Student: What is the target, and where does the nanobody sit on it?

Tutor: It is a Cu-Zn superoxide dismutase from Gammaproteobacteria. The site is made mostly of loops. Structures and outcomes here all come from computation, not from experiment.

Student: Here are the starting sequences, each numbered sequentially, without an antibody numbering scheme.

Target: MKMRIYLGLLTLLAGQLLRAEVLTVDLHNIDDRGVGTGLGSLTFSERSGGLLIQHELGRLPPGAHGFHLHENPSCDPGEKDGAVQPGWSAGNHYDPAKSDRHEGPQGTGHLGDLPILNVDEAGRAIGAVTAPRLKMSDLKGRAVIIHAGSDTYSDEPEKGGGGGARIACGVIQ

Nanobody: EVQLVESGGGLVQAGESLRLSCAASGSLSSFNAFGWYRQPPGKQREGVAAITNGDTTYYAESVKGRFAISKANAKNTVYLQMNSLRPEDTAVYYCKVVGGSRAYWGQGTQVTVSS

This is the structural model for those sequences.
């Protein structure tokens, strides 16, 4: 009499550990000579509503500033129309779909268009914004830039939302 | 939730002026930029003028020197002064405000310019 031992296959379902991945990027002042002094940092993390961008920055001009992910991992100056421009080596706003439109953080334009960054009267930006279309996987190999001017979330009537000159930058490795 | 109500549209003759108003349900200091857009008959919506909270202004080339955008924070109102109106200015005019990750639009007001 051969007794068949039913070895119950103990399938260990390995529980997937949900980890909040966090990425920190240091920002620096930039000008036509290159990368200058540190201004603080950004911290990126994924949330159910998009990419949370926490900021702790100082020494910025008060007011609202255009805030964008740019396509190249460089904060170096470059030439535009025969003149040296701060942070020009970062290229354009990150736009993997090649939409060629500046439509703000919830539009169908540039994926790298982020919510406006507000700087208080003491020159500090301490808080958070959420980029609803951006993912952590979009960040590597890019640069983040703060512009001198605000952002209208439109190419009309002013192309690029009126942000103008690039005044702060951080490379995302 | 923010509500925007445009007013001041109507029918005018070429060369006349209109002033559009956009009343916001919240404080204008809660927003970072304000704009006027228009949709001409059978065309896509286009940008006309914008003003930042810091009072920097932008204008479409077709309206420069004729239109002026302004705001009155005490009245929670954005204005568009439209001078020397032309038949091609005929459109529905929309107010837009932006703050944080959101943009808010009004319902629109009709402007019709007769030749």
């Amino acid at each position: 009499m051969k007794m068949r031992i039913y070895l119950g296959l103990l399938t260990l379902l390995a529980g997937q550990l949900l980890r909040a991945e966090v990425l920190t990027v240091d920002l620096h002042n930039i000008d036509d000579r290159g990368v200058g002094t540190g201004l603080g940092s950004l911290t990126f993390s994924e949330r159910s509503g998009g990419l949370l961008i926490q900021h702790e920055l100082g020494r910025l001009p008060p007011g609202a500033h255009g805030f964008h992910l740019h396509e190249n991992p460089s904060c170096d100056p470059g030439e535009k129309d025969g003149a040296v421009q701060p942070g020009w080596s970062a290229g354009n706003h990150y736009d993997p779909a090649k939409s060629d439109r500046h439509e703000g953080p919830q539009g169908t334009g540039h994926l790298g268009d982020l919510p406006i960054l507000n700087v208080d009267e003491a020159g500090r930006a301490i808080g958070a914004v959420t980029a609803p279309r951006l993912k952590m996987s979009d960040l590597k190999g890019r640069a983040v830039i703060i512009h001198a001017g605000s952002d209208t979330y439109s190419d009309e009537p002013e192309k690029g939302g009126g942000g103008g000159a690039r005044i702060a930058c951080g490379v995302i490795q | 939730e923010v509500q925007l109500v445009e007013s001041g549209g109507g029918l005018v003759q070429a060369g006349e002026s209109l002033r559009l108003s956009c009343a916001a349900s919240g404080s204008l200091s809660s927003f970072n930029a304000f704009g006027w857009y228009r949709q001409p008959p059978g065309k896509q919506r286009e940008g006309v003028a914008a003003i930042t909270n810091g009072d920097t202004t932008y204008y479409a080339e077709s309206v420069k020197g004729r239109f002026a955008i302004s705001k009155a924070n005490a009245k929670n109102t954005v204005y568009l002064q439209m001078n020397s109106l032309r038949p091609e200015d005929t459109a529905v005019y929309y107010c837009k405000v932006v703050g944080g990750s959101r943009a808010y639009w009004g319902q629109g007001t009709q402007v019709t310019v007769s030749s």

The first mutant is N32G+A33W+A50D+K96G. Binder N32 rests on target I116, A33 on T152 and A50 on P157, while K96 grazes T152, Y153 and S154. How does it fare?

Tutor: The modelled interface deteriorates sharply, leaving no reliable pose. Tryptophan may be too bulky for alanine's space, and aspartate may dislike the acidic loop around target P157, but no edit can be singled out.

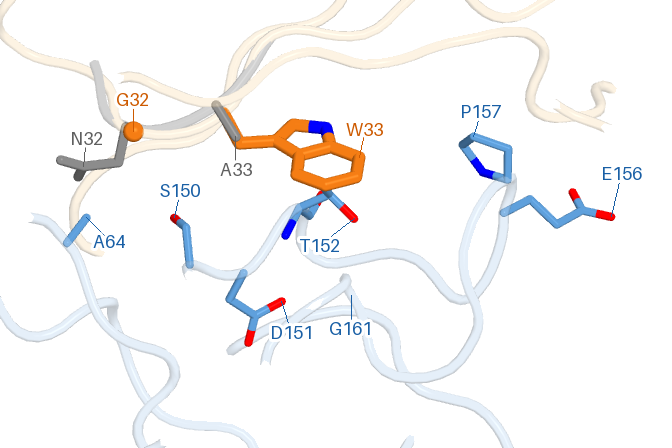
Binder A33W and N32G overlaid on the parent's pose near target S150, T152 and P157, with old side chains gray, new ones orange and target residues blue. The close-ups each come from a single predicted structure, whose polar contacts are dashed; the discussion ignores those that don't recur across predictions.

Student: What about T52A+Y58R+V98I? In CDR2, T52 touches target S150, and Y58 lies against E158 and G162, hydrogen bonding to the G162 backbone. In CDR3, V98 meets target Y153.

Tutor: It is predicted to bind much more weakly. Binder R58 keeps the hydrogen bond and forms a salt bridge with E158, and I98 adds T152. However, A52 hardly reaches S150, binder A33 loses T152, and framework Y37 loses its hydrogen bond to target S154. An exposed salt bridge may be poor compensation for those losses.

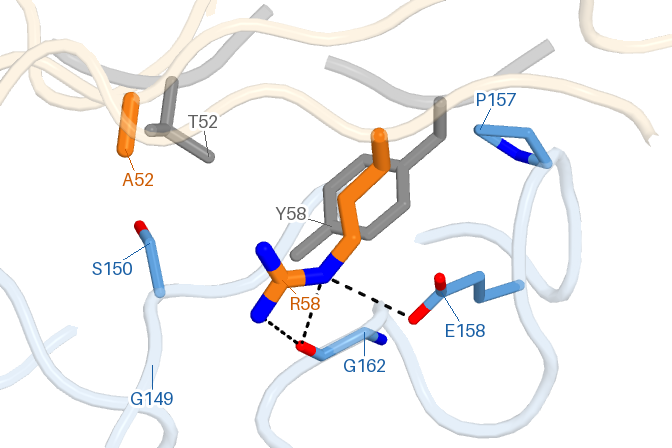
Binder Y58R and T52A beside target S150, E158 and G162.

Student: And A50P+S101P? Binder A50 sits against target P157, and S101 against P105.

Tutor: The predicted effect is strongly negative, with no dependable placement. Proline restricts the backbone and removes its amide hydrogen, so either edit could distort its surroundings.

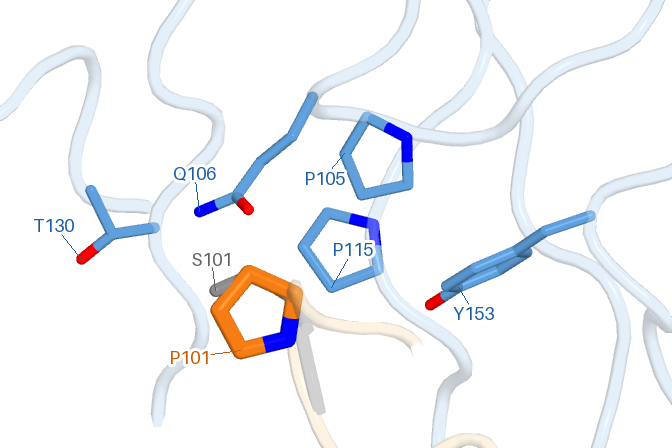
Binder S101P near target P105, Q106 and P115.

Student: How about Y58F+S101N? Binder Y58 has its contacts with target E158 and G162, and S101 with P105.

Tutor: The modelled interface improves, and this becomes the parent. F58 gives up the hydrogen bond but still covers E158 and G162, suggesting that the hydroxyl is dispensable. N101 spreads over target P105, Q106 and P115 and hydrogen bonds to the T130 backbone. Either edit could account for the gain.

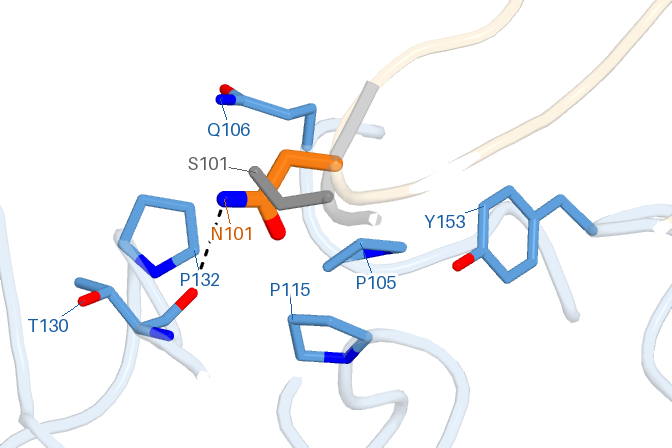
Binder S101N among target P105, Q106, P115 and T130.

Student: Next is F58L+Y59M+V98A. Binder F58 covers target E158 and G162, Y59 brushes P157, and V98 now touches both T152 and Y153.

Tutor: It underperforms in silico by a wide margin. L58 contacts P157 and E158 but leaves G162, A98 keeps only Y153, and M59 stays peripheral. Binder N32 also loses a backbone hydrogen bond to target S150. The smaller side chains at 58 and 98 probably fill the interface less well.

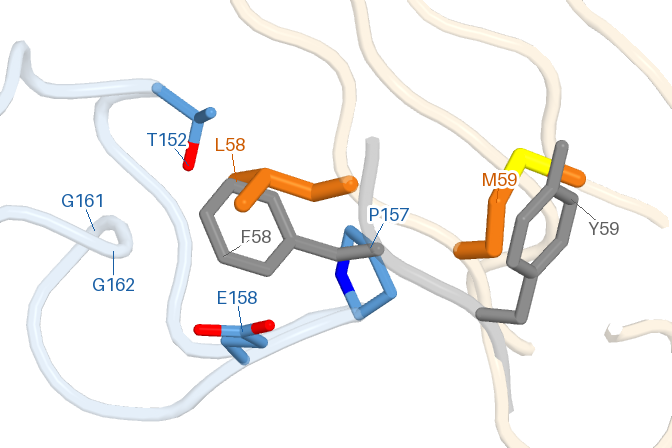
Binder F58L and Y59M near target P157, E158 and G162.

Student: What happens with T52F+T56S+R102S+A103I? Binder T52 touches target S150 and R102 skims Y153, while T56 and A103 make no lasting contact.

Tutor: This is expected to enhance affinity, so all these edits carry forward. F52 lies across target G149, S150, D151, T152 and G162, and I103 reaches Y153. S56 and S102 contribute little contact. Binder N32 gains target A64 and a hydrogen bond to N118, and K96 bonds to the T152 backbone, though the Y37 bond to S154 and the V98 contact with T152 disappear. Glycines leave backbone exposed for a flat ring to rest on, so F52 is a plausible contributor, though it is not isolated.

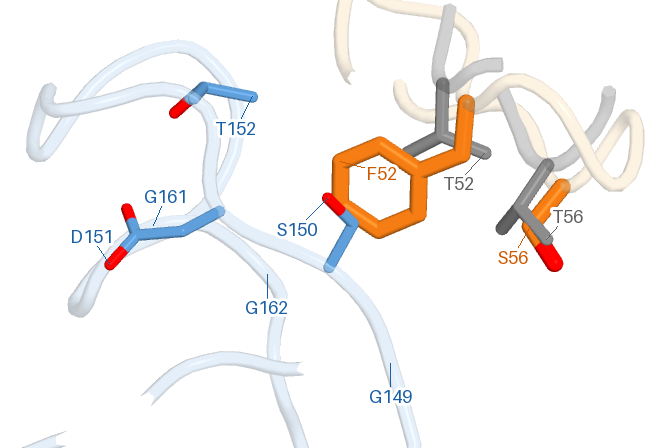
Binder T52F and T56S by target G149 to T152 and G162.

Student: Then A33D+Y59F? Binder A33 rests on target T152, and Y59 is at the fringe of P157.

Tutor: The predicted effect is negative. Both positions keep their contacts, but binder N32 loses its backbone bond to target S150. A carboxylate near target D151 may be unwelcome, although Y59F could share the blame.

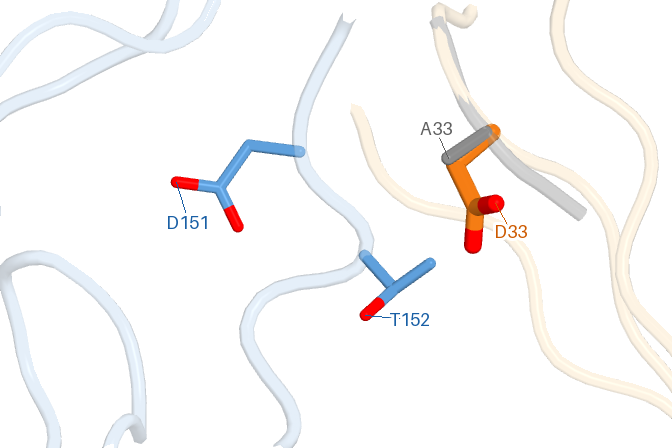
Binder A33D next to target D151 and T152.

Student: Consider A50G+F52D+F58K+I103L. Binder A50 meets target P157, F52 spans G149 to T152 and G162, F58 covers E158 and G162, and I103 meets Y153.

Tutor: Expect a large reduction in affinity. D52 retains only S150, and G50 scarcely reaches P157. K58 keeps its neighbours, adding a salt bridge to E158 and a bond to the G162 backbone, and L103 still meets Y153. Among other shifts, binder N32 loses its S150 bond and A33 loses T152. Again, a new charge pair seems unable to make up for lost packing.

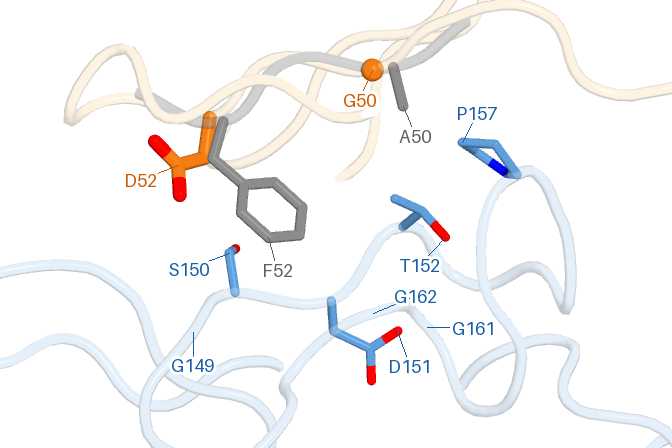
Binder F52D and A50G facing target S150, T152 and P157.

Student: What of Y59F+V98M+N101R? Binder Y59 brushes target P157 and V98 touches Y153. N101 contacts P105, Q106 and P115 and bonds to the T130 backbone.

Tutor: The mutant underperforms badly in silico, and its pose is too uncertain to read. Longer side chains at 98 and 101 might crowd CDR3, but no contacts can confirm that.

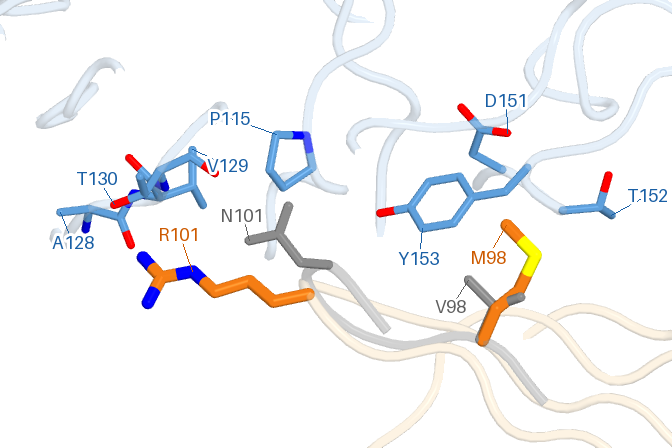
Binder N101R and V98M overlaid on the parent's pose near target P115, T130 and Y153.

Student: And A50H+F52E+V98T? Binder A50 lies on target P157, F52 on G149 to T152 and G162, and V98 on Y153.

Tutor: The modelled interface deteriorates greatly, with no trustworthy arrangement. Each edit makes a nonpolar contact more polar, and glutamate would bring negative charge near target D151. Any of these could be costly.

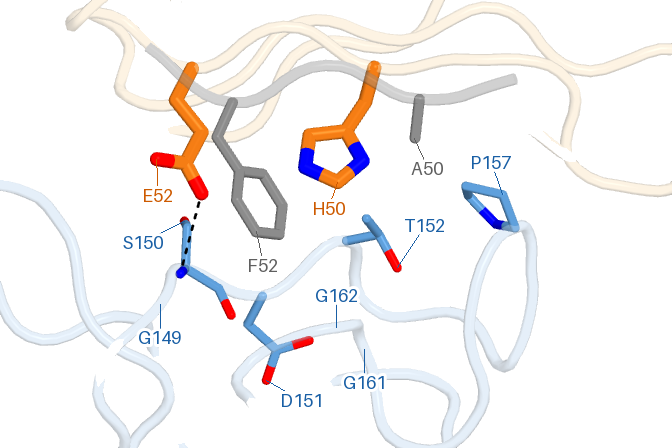
Binder F52E and A50H near target D151, T152 and P157.

Student: How does N32D+F52S+Y59R do? Binder N32 touches target A64 and I116 and bonds to N118 and, through its backbone, S150. F52 covers the patch around S150, and Y59 grazes P157.

Tutor: Binding is predicted to be far weaker. D32 preserves the asparagine's contacts and R59 remains marginal, while binder N101 trades target P115 for P132. S52 makes only glancing contact with S150, so losing the ring is the likeliest cause, though the new charges may matter too.

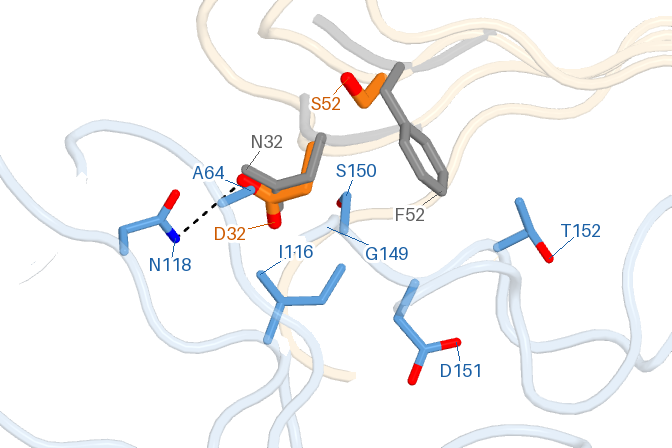
Binder N32D and F52S near target A64, I116, N118 and S150.

Student: Now S30R+G54P+N101S. Binder S30 and G54 have no persistent target contact, while N101 touches target P105, Q106 and P115 and bonds to T130.

Tutor: It outperforms the parent in silico and replaces it. R30 and P54 make no stable contact either, S101 only skims its neighbours, and binder V98 regains target T152. The contacts don't really explain the gain. Proline might steady CDR2, and the N101 contacts appear dispensable in this setting.

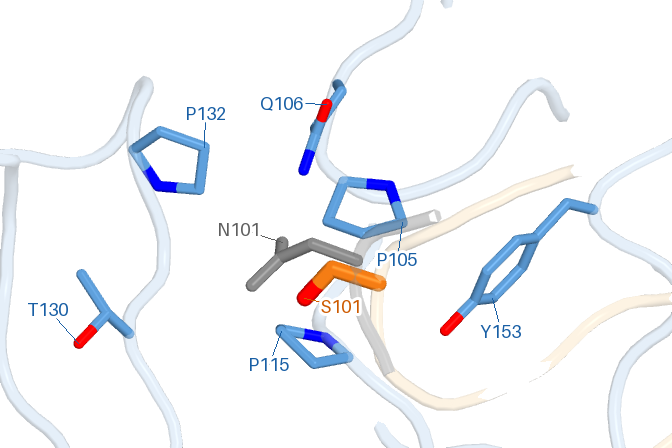
Binder N101S near target P105, Q106, P115 and T130.

Student: What about F52T+S101F? Binder F52 spans target G149 to T152 and G162, and S101 lightly touches P105, Q106, P115, T130 and Y153.

Tutor: This pair is expected to reduce affinity. F101 settles against P105, Q106, P115, T130 and P132, but T52 holds only S150. A ring at 101 apparently cannot replace the one at 52, and may carry a cost of its own.

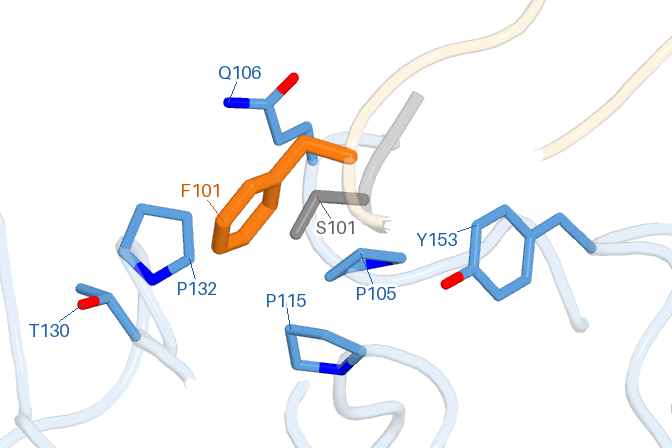
Binder S101F among target P105, P115, T130 and P132.

Student: Take F52Y+F58S+K96P+G100S. Binder F52 covers the target's S150 patch, and F58 covers E158 and G162. K96 bonds to the T152 backbone, and the G100 backbone bonds to Y153.

Tutor: The predicted effect is heavily negative, and no clear pose emerges. Losing the ring at 58 or putting proline in the strand leading into CDR3 could each do harm, so this says little about tyrosine at 52.

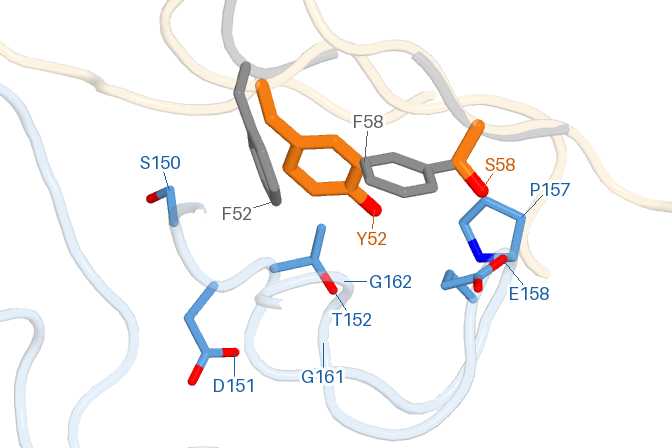
Binder F52Y and F58S overlaid on the parent's pose near target S150, E158 and G162.

Student: And F52A+F58Y+Y59D+K96S? Binder F52 and F58 flank target G162, Y59 brushes P157, and K96 bonds to the T152 backbone.

Tutor: It is predicted to bind much more weakly, again without a credible pose. Tyrosine at 58 is accommodated in the starting design, so suspicion falls more on losing F52 and K96, or on adding aspartate near an acidic loop.

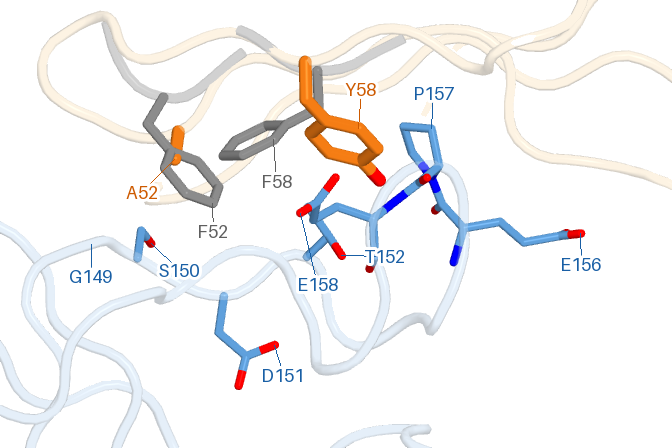
Binder F52A and F58Y overlaid on the parent's pose near target S150, T152 and E158.

Student: Which design comes out best overall?

Tutor: The one carrying S30R+T52F+G54P+T56S+Y58F+R102S+A103I, with position 101 back at serine. It far outperforms the start in silico, and its interface is predicted with confidence.

Its sequence is: EVQLVESGGGLVQAGESLRLSCAASGSLSRFNAFGWYRQPPGKQREGVAAIFNPDSTFYAESVKGRFAISKANAKNTVYLQMNSLRPEDTAVYYCKVVGGSSIYWGQGTQVTVSS

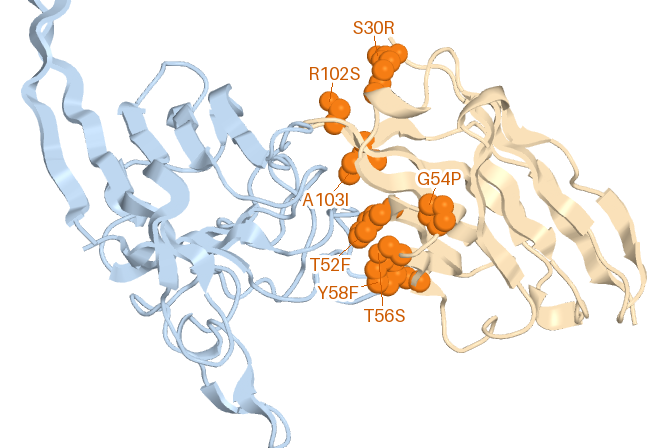
The final complex, with the target pale blue, the binder pale orange and side chains that differ from the start as orange spheres.

Student: So what does this target want from a binder?

Tutor: The predictions favor close packing along the target's loop from G149 to G162. That means phenylalanine at binder 52 over G149 to T152, an aromatic ring at 58 against E158 and G162, small alanines at 33 and 50 against T152 and P157, and nonpolar V98 and I103 against Y153.

Hydrogen bonds complete the modelled interface: binder N32 to target N118 and S150, K96 to the T152 backbone, the G100 backbone to Y153, and framework Y37 and G47 to E156. Serine suffices at 101.

The predictions argue against small or charged replacements for the rings, acidic side chains at 33, 50 or 52, and giving up packing for a salt bridge to target E158. Since the edits come in groups, these preferences remain inferences.